Varying a minibinder against NADPH-dependent 7-cyano-7-deazaguanine reductase

Our target is a bacterial NADPH-dependent 7-cyano-7-deazaguanine reductase, with this sequence: MKNNFPVFNKVTPSVLETMPYEYAGKDINVRIETGEFTCLCPWTGLPDFAYVVINYTPAKSVVEFKSLKLYLQSYRMVGMVHESVVNNILSDLVKTVKPKEMCVNMEFGIRGGLTATVSAEYYGKK

We start from this 90-residue minibinder: HAPPEMKISYTDDNGITRTVVLYFLSDEPSWYSMMIGGKLIKAELTLLGDRVRLTAYIEKNGKFVQLTEPRVYSLDAAGAEMERIYEELR

Predicted complex (target, then binder):
């Protein structure tokens, strides 16, 4: 018998899927936004909410959108500081999508009278 | 009517640049946490007019220990202080 929660009790990059980008060599910008992101404050265990913006220039692959939503949802029960979330998302997407460049920008909800925006950028050489 | 902002920028050993922008919505004491060199850092921040009181803490054995003296900075200098802490601990 299992007391463990579904696959989304851990960050789960293995759910990410890609599709071929059929116009390789012809650069476009792909922008993906969602306001549905949540994770946990590592100190209080209370939810943190964020608006997520991902921008990238595909090389040979684009991320499959439903798999991206599942991947982002895999954070929902994970305690993680804001910069670690942004860096981890960027790293996992770069490894999977292998874009020419990618930026992850997140605006976190706040406690104590401030809000934070965190961004991380990747630029490939090839 | 943009809120006062404090910017912290740093580049890790893999060449990834990260930028944090904190927007102050009130003068309530606030906390912002960062992971630096595998160490958890927490900044206590209080907006004082056009300046900010900043005290940094480092997590050791489940407890936060004061890392810096409380000091009042301009918003730009507070960002620079956090960048200095990043470079010391990275």
């Amino acid at each position: 018998m299992k007391n463990n929660f579904p696959v989304f009790n851990k960050v789960t990059p293995s759910v990410l899927e890609t599709m071929p980008y059929e116009y390789a060599g012809k650069d476009i910008n792909v922008r993906i936004e969602t306001g549905e992101f949540t994770c946990l404050c590592p100190w209080t265990g209370l939810p943190d909410f964020a608006y997520v913006v991902i921008n990238y220039t595909p090389a040979k692959s684009v991320v499959e959108f439903k798999s991206l939503k599942l991947y982002l949802q895999s954070y929902r029960m994970v305690g993680m500081v804001h910069e670690s979330v942004v860096n981890n998302i960027l790293s996992d997407l770069v490894k999977t999508v292998k874009p020419k460049e990618m930026c992850v920008n997140m605006e976190f909800g706040i406690r104590g009278g401030l809000t934070a925006t965190v961004s991380a950028e990747y630029y490939g050489k090839k | 009517h943009a809120p006062p902002e404090m910017k912290i920028s740093y580049t890790d050993d893999n060449g990834i640049t990260r930028t944090v922008v904190l927007y102050f919505l009130s003068d309530e004491p606030s906390w912002y946490s960062m992971m630096i060199g595998g160490k958890l850092i927490k900044a206590e921040l209080t907006l004082l007019g056009d300046r900010v009181r900043l005290t940094a803490y480092i997590e050791k054995n489940g407890k936060f220990v004061q890392l810096t003296e409380p000091r009042v900075y301009s918003l730009d200098a507070a960002g620079a202080e956090m960048e200095r802490i990043y470079e010391e601990l990275r």

The site is built around an exposed edge of a target strand, running from L114 to E121. The binder lays its second strand alongside, with its T17, T19, V21 and Y23 making backbone hydrogen bonds to the target's E121, S119, T117 and T115. Nearby, the target offers a helix bearing H82, E83, N87 and L90, and a loop bearing W43.

All the structures and effects we discuss come from computation, and none has been measured in the laboratory. Each candidate is made from the best design so far, which we call the template, and is compared with it.

We begin with V20T, in the binder's second strand, and the predicted effect is neutral. The valine rests against the target's E83 and V118. Threonine, similar in shape, stays against V118 and hydrogen-bonds to E83, while binder Y32 loses touch with target A116. The gain and the loss may simply cancel, and we keep the starting template.

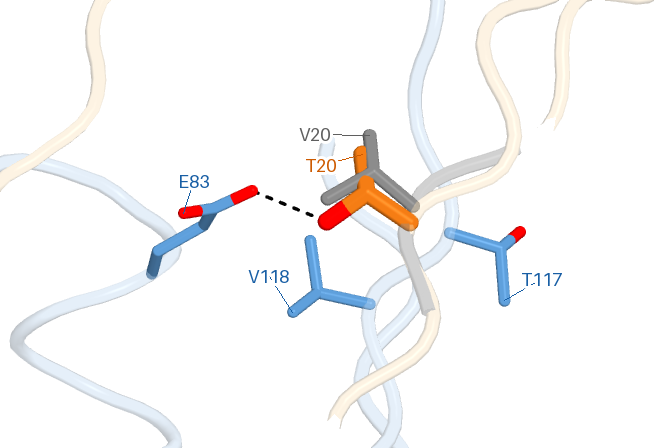
Binder mutation V20T, with the old side chain in gray, the new one in orange, and target residues E83, T117 and V118 in blue. Each close-up shows one of several predicted models, with close polar atoms joined by dashes; the text counts only contacts that most of the models share.

In the third strand, Y32F has a negative predicted effect. The tyrosine lies against the target's H82, E83 and A116 and hydrogen-bonds to E83. The phenylalanine candidate cannot be placed reliably on the target, so we have no new contacts to read. Since only the hydroxyl is removed, its bond to the glutamate probably matters. We keep tyrosine.

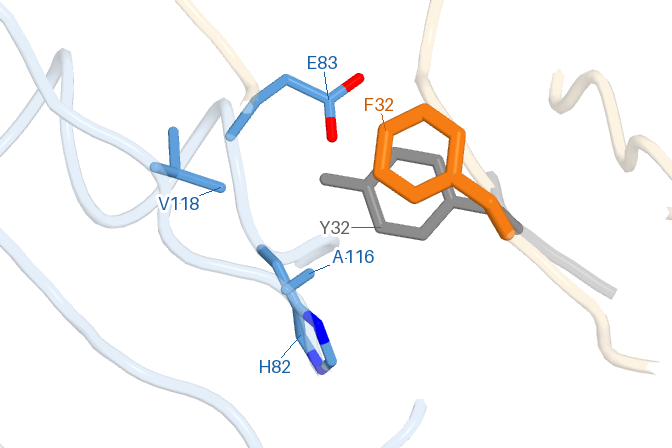
Binder mutation Y32F beside target residues H82, E83, A116 and V118.

Now take I8Y, in the first strand, which leaves the prediction about where it was. The isoleucine has no lasting contact with the target, whereas tyrosine reaches target E83 and forms a hydrogen bond. An added bond to this glutamate is evidently no guarantee of a better design, and the mutation is not carried forward.

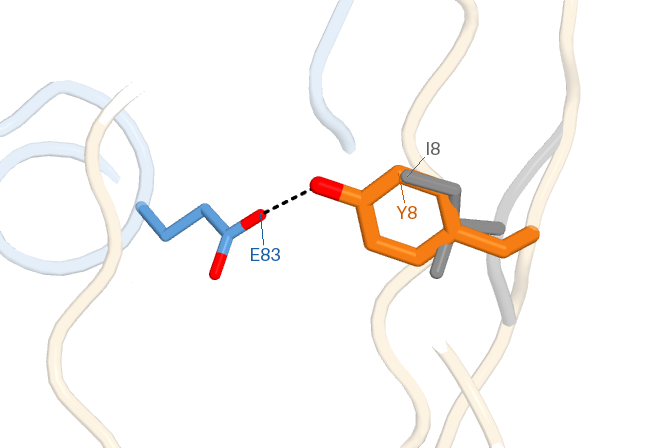
Binder mutation I8Y and the target's E83.

For L40F, in the fourth strand, the predicted effect is negative. The leucine sits against target W43, and with phenylalanine no dependable arrangement of the complex emerges. Aromatic rings often pair well with tryptophan, but this one may be too bulky or rigid for the space available. Leucine stays.

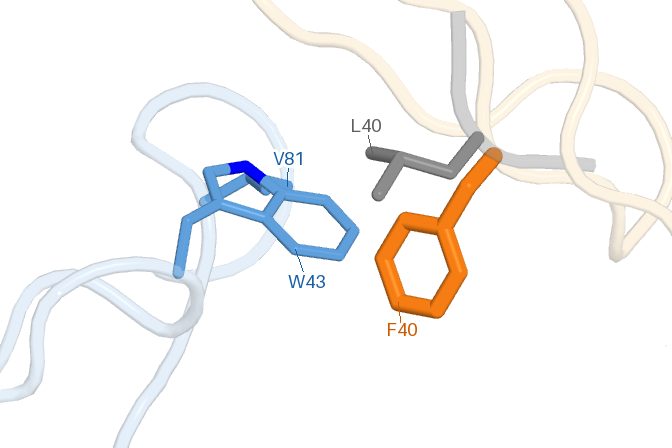
Binder mutation L40F with target residues W43 and V81.

The candidate F24W enlarges a ring at the end of the second strand, with a negative predicted effect. Phenylalanine leans on target L114, while the tryptophan version has an uncertain position on the target. Crowding next to the paired strands is a plausible cause, though we cannot see it directly. The template is unchanged.

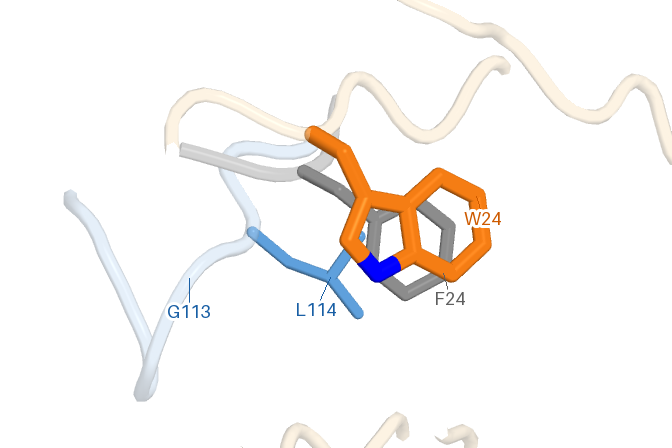
Binder mutation F24W next to the target's G113 and L114.

With L25Y+Y32L, the predicted effect is strongly negative. Binder L25, in the loop after the second strand, makes a backbone hydrogen bond to target G113 and touches both G113 and T115. Binder Y32 supplies the ring and hydroxyl that meet target E83. This candidate yields no trustworthy model of the complex. The earlier Y32F result makes the loss of that tyrosine a suspect, but we cannot divide the blame between the mutations, and neither is kept.

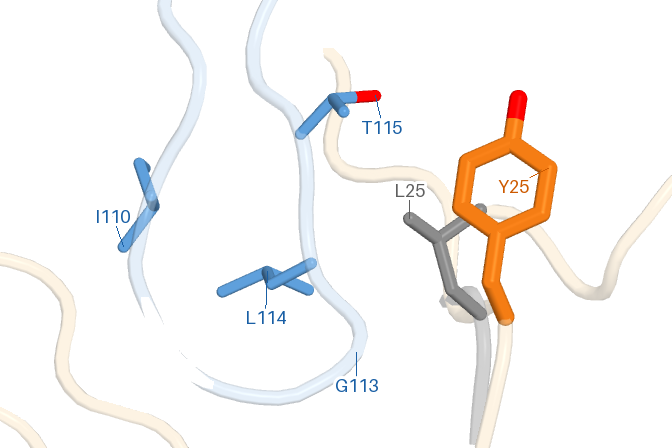
Binder mutation L25Y among target residues I110, G113, L114 and T115.

Back in the second strand, R18V has a positive predicted effect. The arginine hydrogen-bonds to target N87 and lies against N87 and A120. Valine only grazes that area, but other contacts shift: binder D12 now hydrogen-bonds to target N87, and the backbone of binder M35 to target E83, although binder Y32 loses its packing against E83. A short, branched residue suits a strand, and removing the long arginine may let its neighbours approach the helix. This candidate becomes the template.

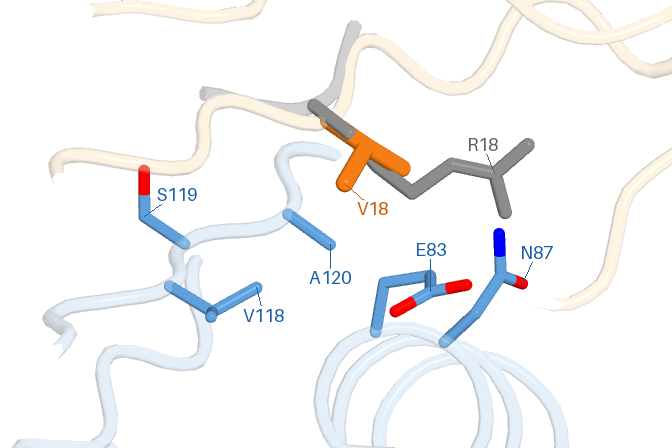
Binder mutation R18V with target residues E83, N87, V118, S119 and A120.

On this new template we revisit V20T, and the predicted effect is again neutral. Threonine keeps valine's contact with target V118 and adds a hydrogen bond to target E83. The binder's V18 and Y32 settle against that glutamate, but the backbone bond to it from binder M35 disappears. It looks like an even exchange, so the template keeps V20.

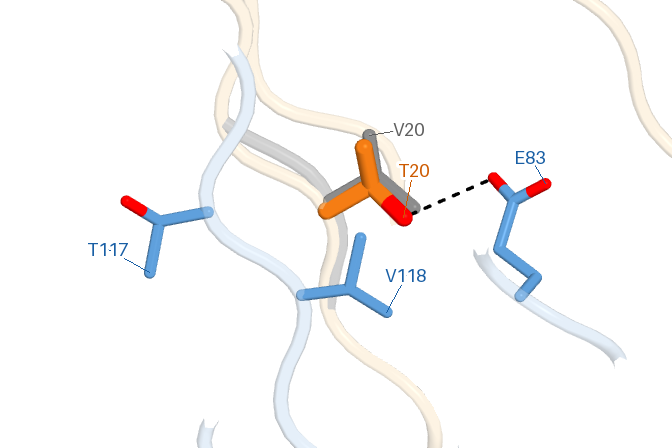
Binder mutation V20T alongside the target's E83, T117 and V118.

I16L moves a branch point near the start of the second strand, and its predicted effect is negative. In the template, isoleucine touches the target's N87 and L90. Leucine keeps L90 but trades N87 for target Y122, and binder D12 loses its hydrogen bond to N87. The shape of isoleucine seems to hold this corner against the helix better, so we retain it.

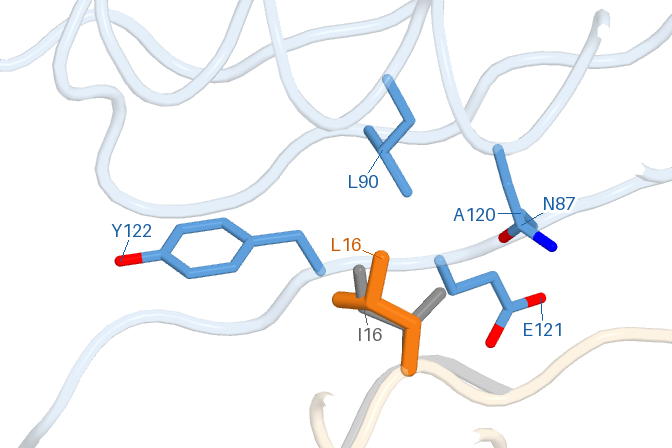
Binder mutation I16L near target residues N87, L90, A120, E121 and Y122.

In the sixth strand, F64W makes no appreciable difference to the prediction. Both phenylalanine and tryptophan rest against target W43, and the larger ring finds no further partner. Either aromatic appears acceptable here, and we stay with phenylalanine.

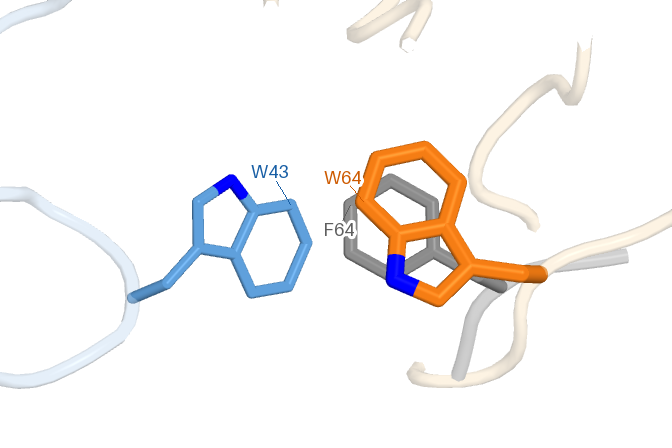
Binder mutation F64W and the target's W43.

Next comes S33L, in the third strand, where the predicted effect is strongly positive. Serine only brushes the target's W43, V81 and E83. Leucine packs against target P42 and V81, and nearby binder W31 gains contacts with target C41, T44 and R111. The likely explanation is that leucine fills a nonpolar space that serine leaves open, helping this strand sit against the target's loops. S33L joins R18V in the template.

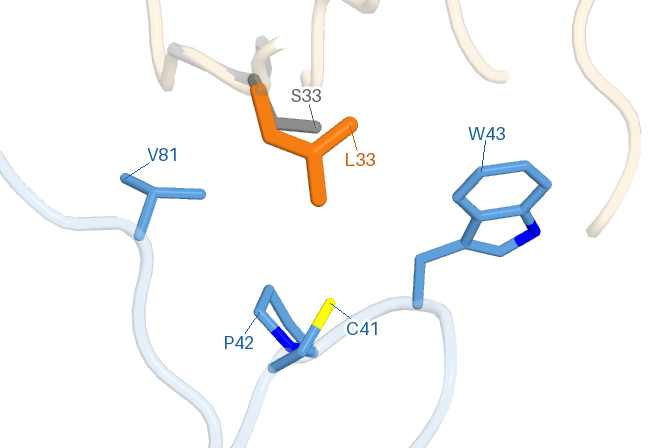
Binder mutation S33L with target residues C41, P42, W43 and V81.

Along the same strand, S30T is neutral in its predicted effect. Serine hydrogen-bonds to the backbone of target G113, and threonine to that of G112 instead. Both touch target L114, which now also meets the binder's L22 and Y32. These extra contacts bring no clear advantage, and serine remains.

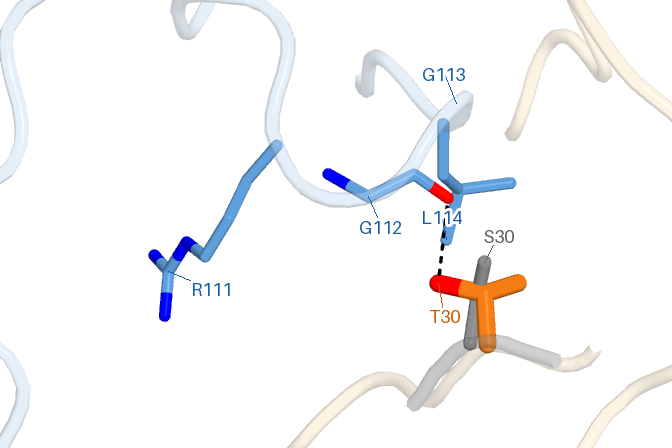
Binder mutation S30T beside the target's R111, G112, G113 and L114.

The candidate V20S+Y23R changes the second strand in two places, and the predicted effect is positive. At binder position 20, serine gives up valine's contact with target V118 to lie against E83 and hydrogen-bond to it. At position 23, arginine preserves the backbone bond to target T115, replacing tyrosine's packing there with a hydrogen bond to target T117.

Elsewhere, binder Y10 gains packing and a hydrogen bond with target E83, and binder I16 touches target N87. Binder S30 loses its bond to target G113, and binder Y32 its contacts with target H82 and A116. The new polar contacts may outweigh those losses, but neither mutation is tested alone, so the credit belongs to the pair. Both enter the template.

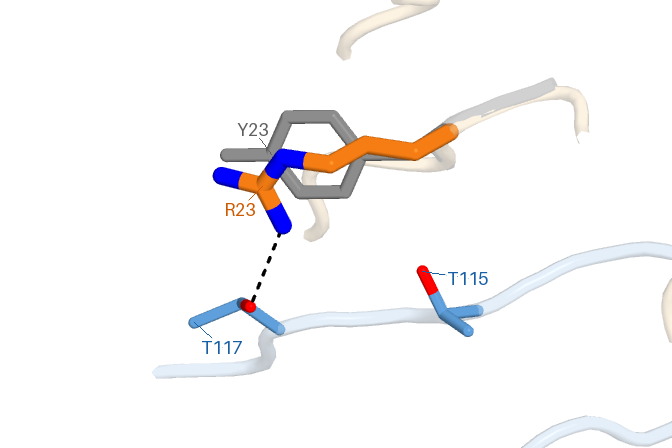
Binder mutation Y23R with target residues T115 and T117.

For L22T, also in the second strand, we see a large negative predicted effect. Leucine covers target A116, whereas threonine touches L114 instead. Binder Y10 loses its hydrogen bond to target E83, binder M34 its packing on that same residue, and binder Y32 its contact with target L114. These scattered losses suggest that leucine supports a hydrophobic core that a shorter, polar side chain cannot maintain. We keep leucine.

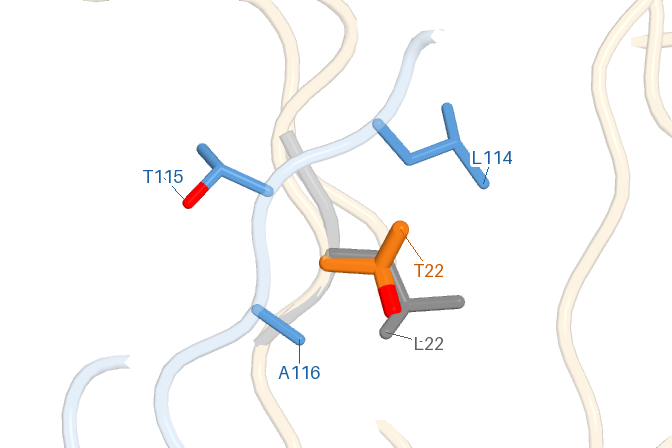
Binder mutation L22T opposite the target's L114, T115 and A116.

With F24I, the predicted effect is neutral. Phenylalanine packs against target L114, while isoleucine makes only glancing contact with G113 and L114. Binder S30 recovers its bond to target G113 and binder Y32 its contact with target A116, but packing is lost between binder L25 and target G113, and between binder S30 and target L114. Taken with F24W, this suggests that the position tolerates a smaller hydrophobic residue more readily than a larger one. The template keeps phenylalanine.

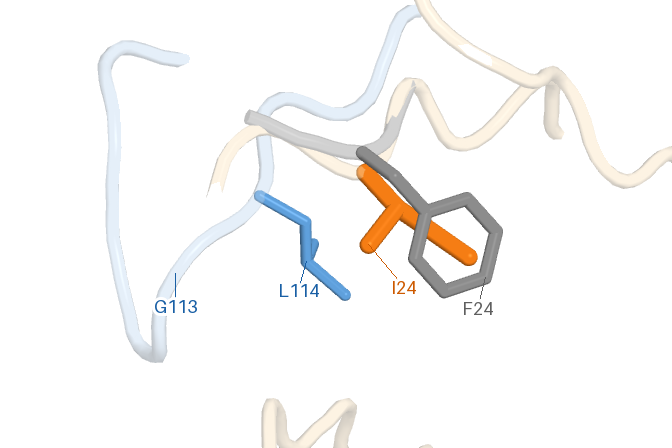
Binder mutation F24I beside target residues G113 and L114.

G62D puts a charge in a binder loop, and the prediction is essentially unchanged. Neither glycine nor aspartate holds a consistent contact with the target. Binder L33 picks up a contact with target W43, without evident benefit, and we leave the template as it is.

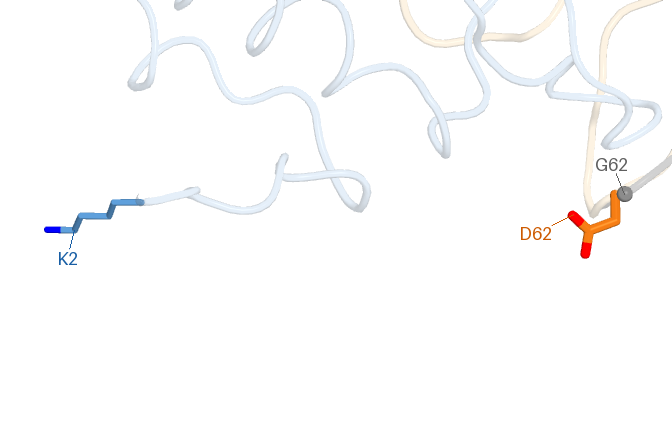
Binder mutation G62D, shown with the target's K2.

The best design overall is therefore R18V+V20S+Y23R+S33L. Its predicted interface is confident, and it ranks far above the start. Here is its sequence: HAPPEMKISYTDDNGITVTSVLRFLSDEPSWYLMMIGGKLIKAELTLLGDRVRLTAYIEKNGKFVQLTEPRVYSLDAAGAEMERIYEELR

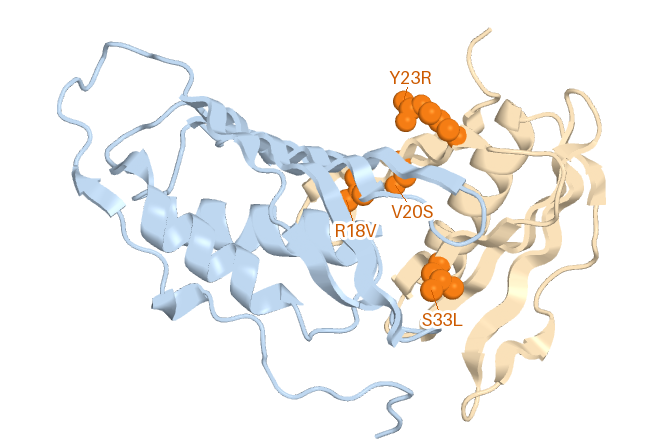
The whole final complex, with the target in pale blue, the binder in pale orange, and side chains that differ from the start as orange spheres.

So what does this target want from a binder? The predictions favor a strand paired along the target's edge through the backbone of binder positions 17, 19, 21 and 23, supported by well-fitted hydrophobic side chains. That means isoleucine at 16 against target N87 and L90, a compact valine at 18, and especially leucine at 22 over target A116 and leucine at 33 against target P42 and V81.

They also favor polar partners for the target's helix: binder Y32, Y10 and S20 around target E83, and binder D12 at target N87. Serine at binder position 20 is supported only together with arginine at 23, and an extra hydrogen bond to the glutamate does not always help. There is some freedom at binder positions 24, which accepts phenylalanine or isoleucine, 30, which accepts serine or threonine, and 64, which accepts phenylalanine or tryptophan. What the predictions discourage in the binder is removing the hydroxyl of Y32, putting a small polar residue at 22 or 33, exchanging I16 for leucine, or adding bulk at 24 or 40.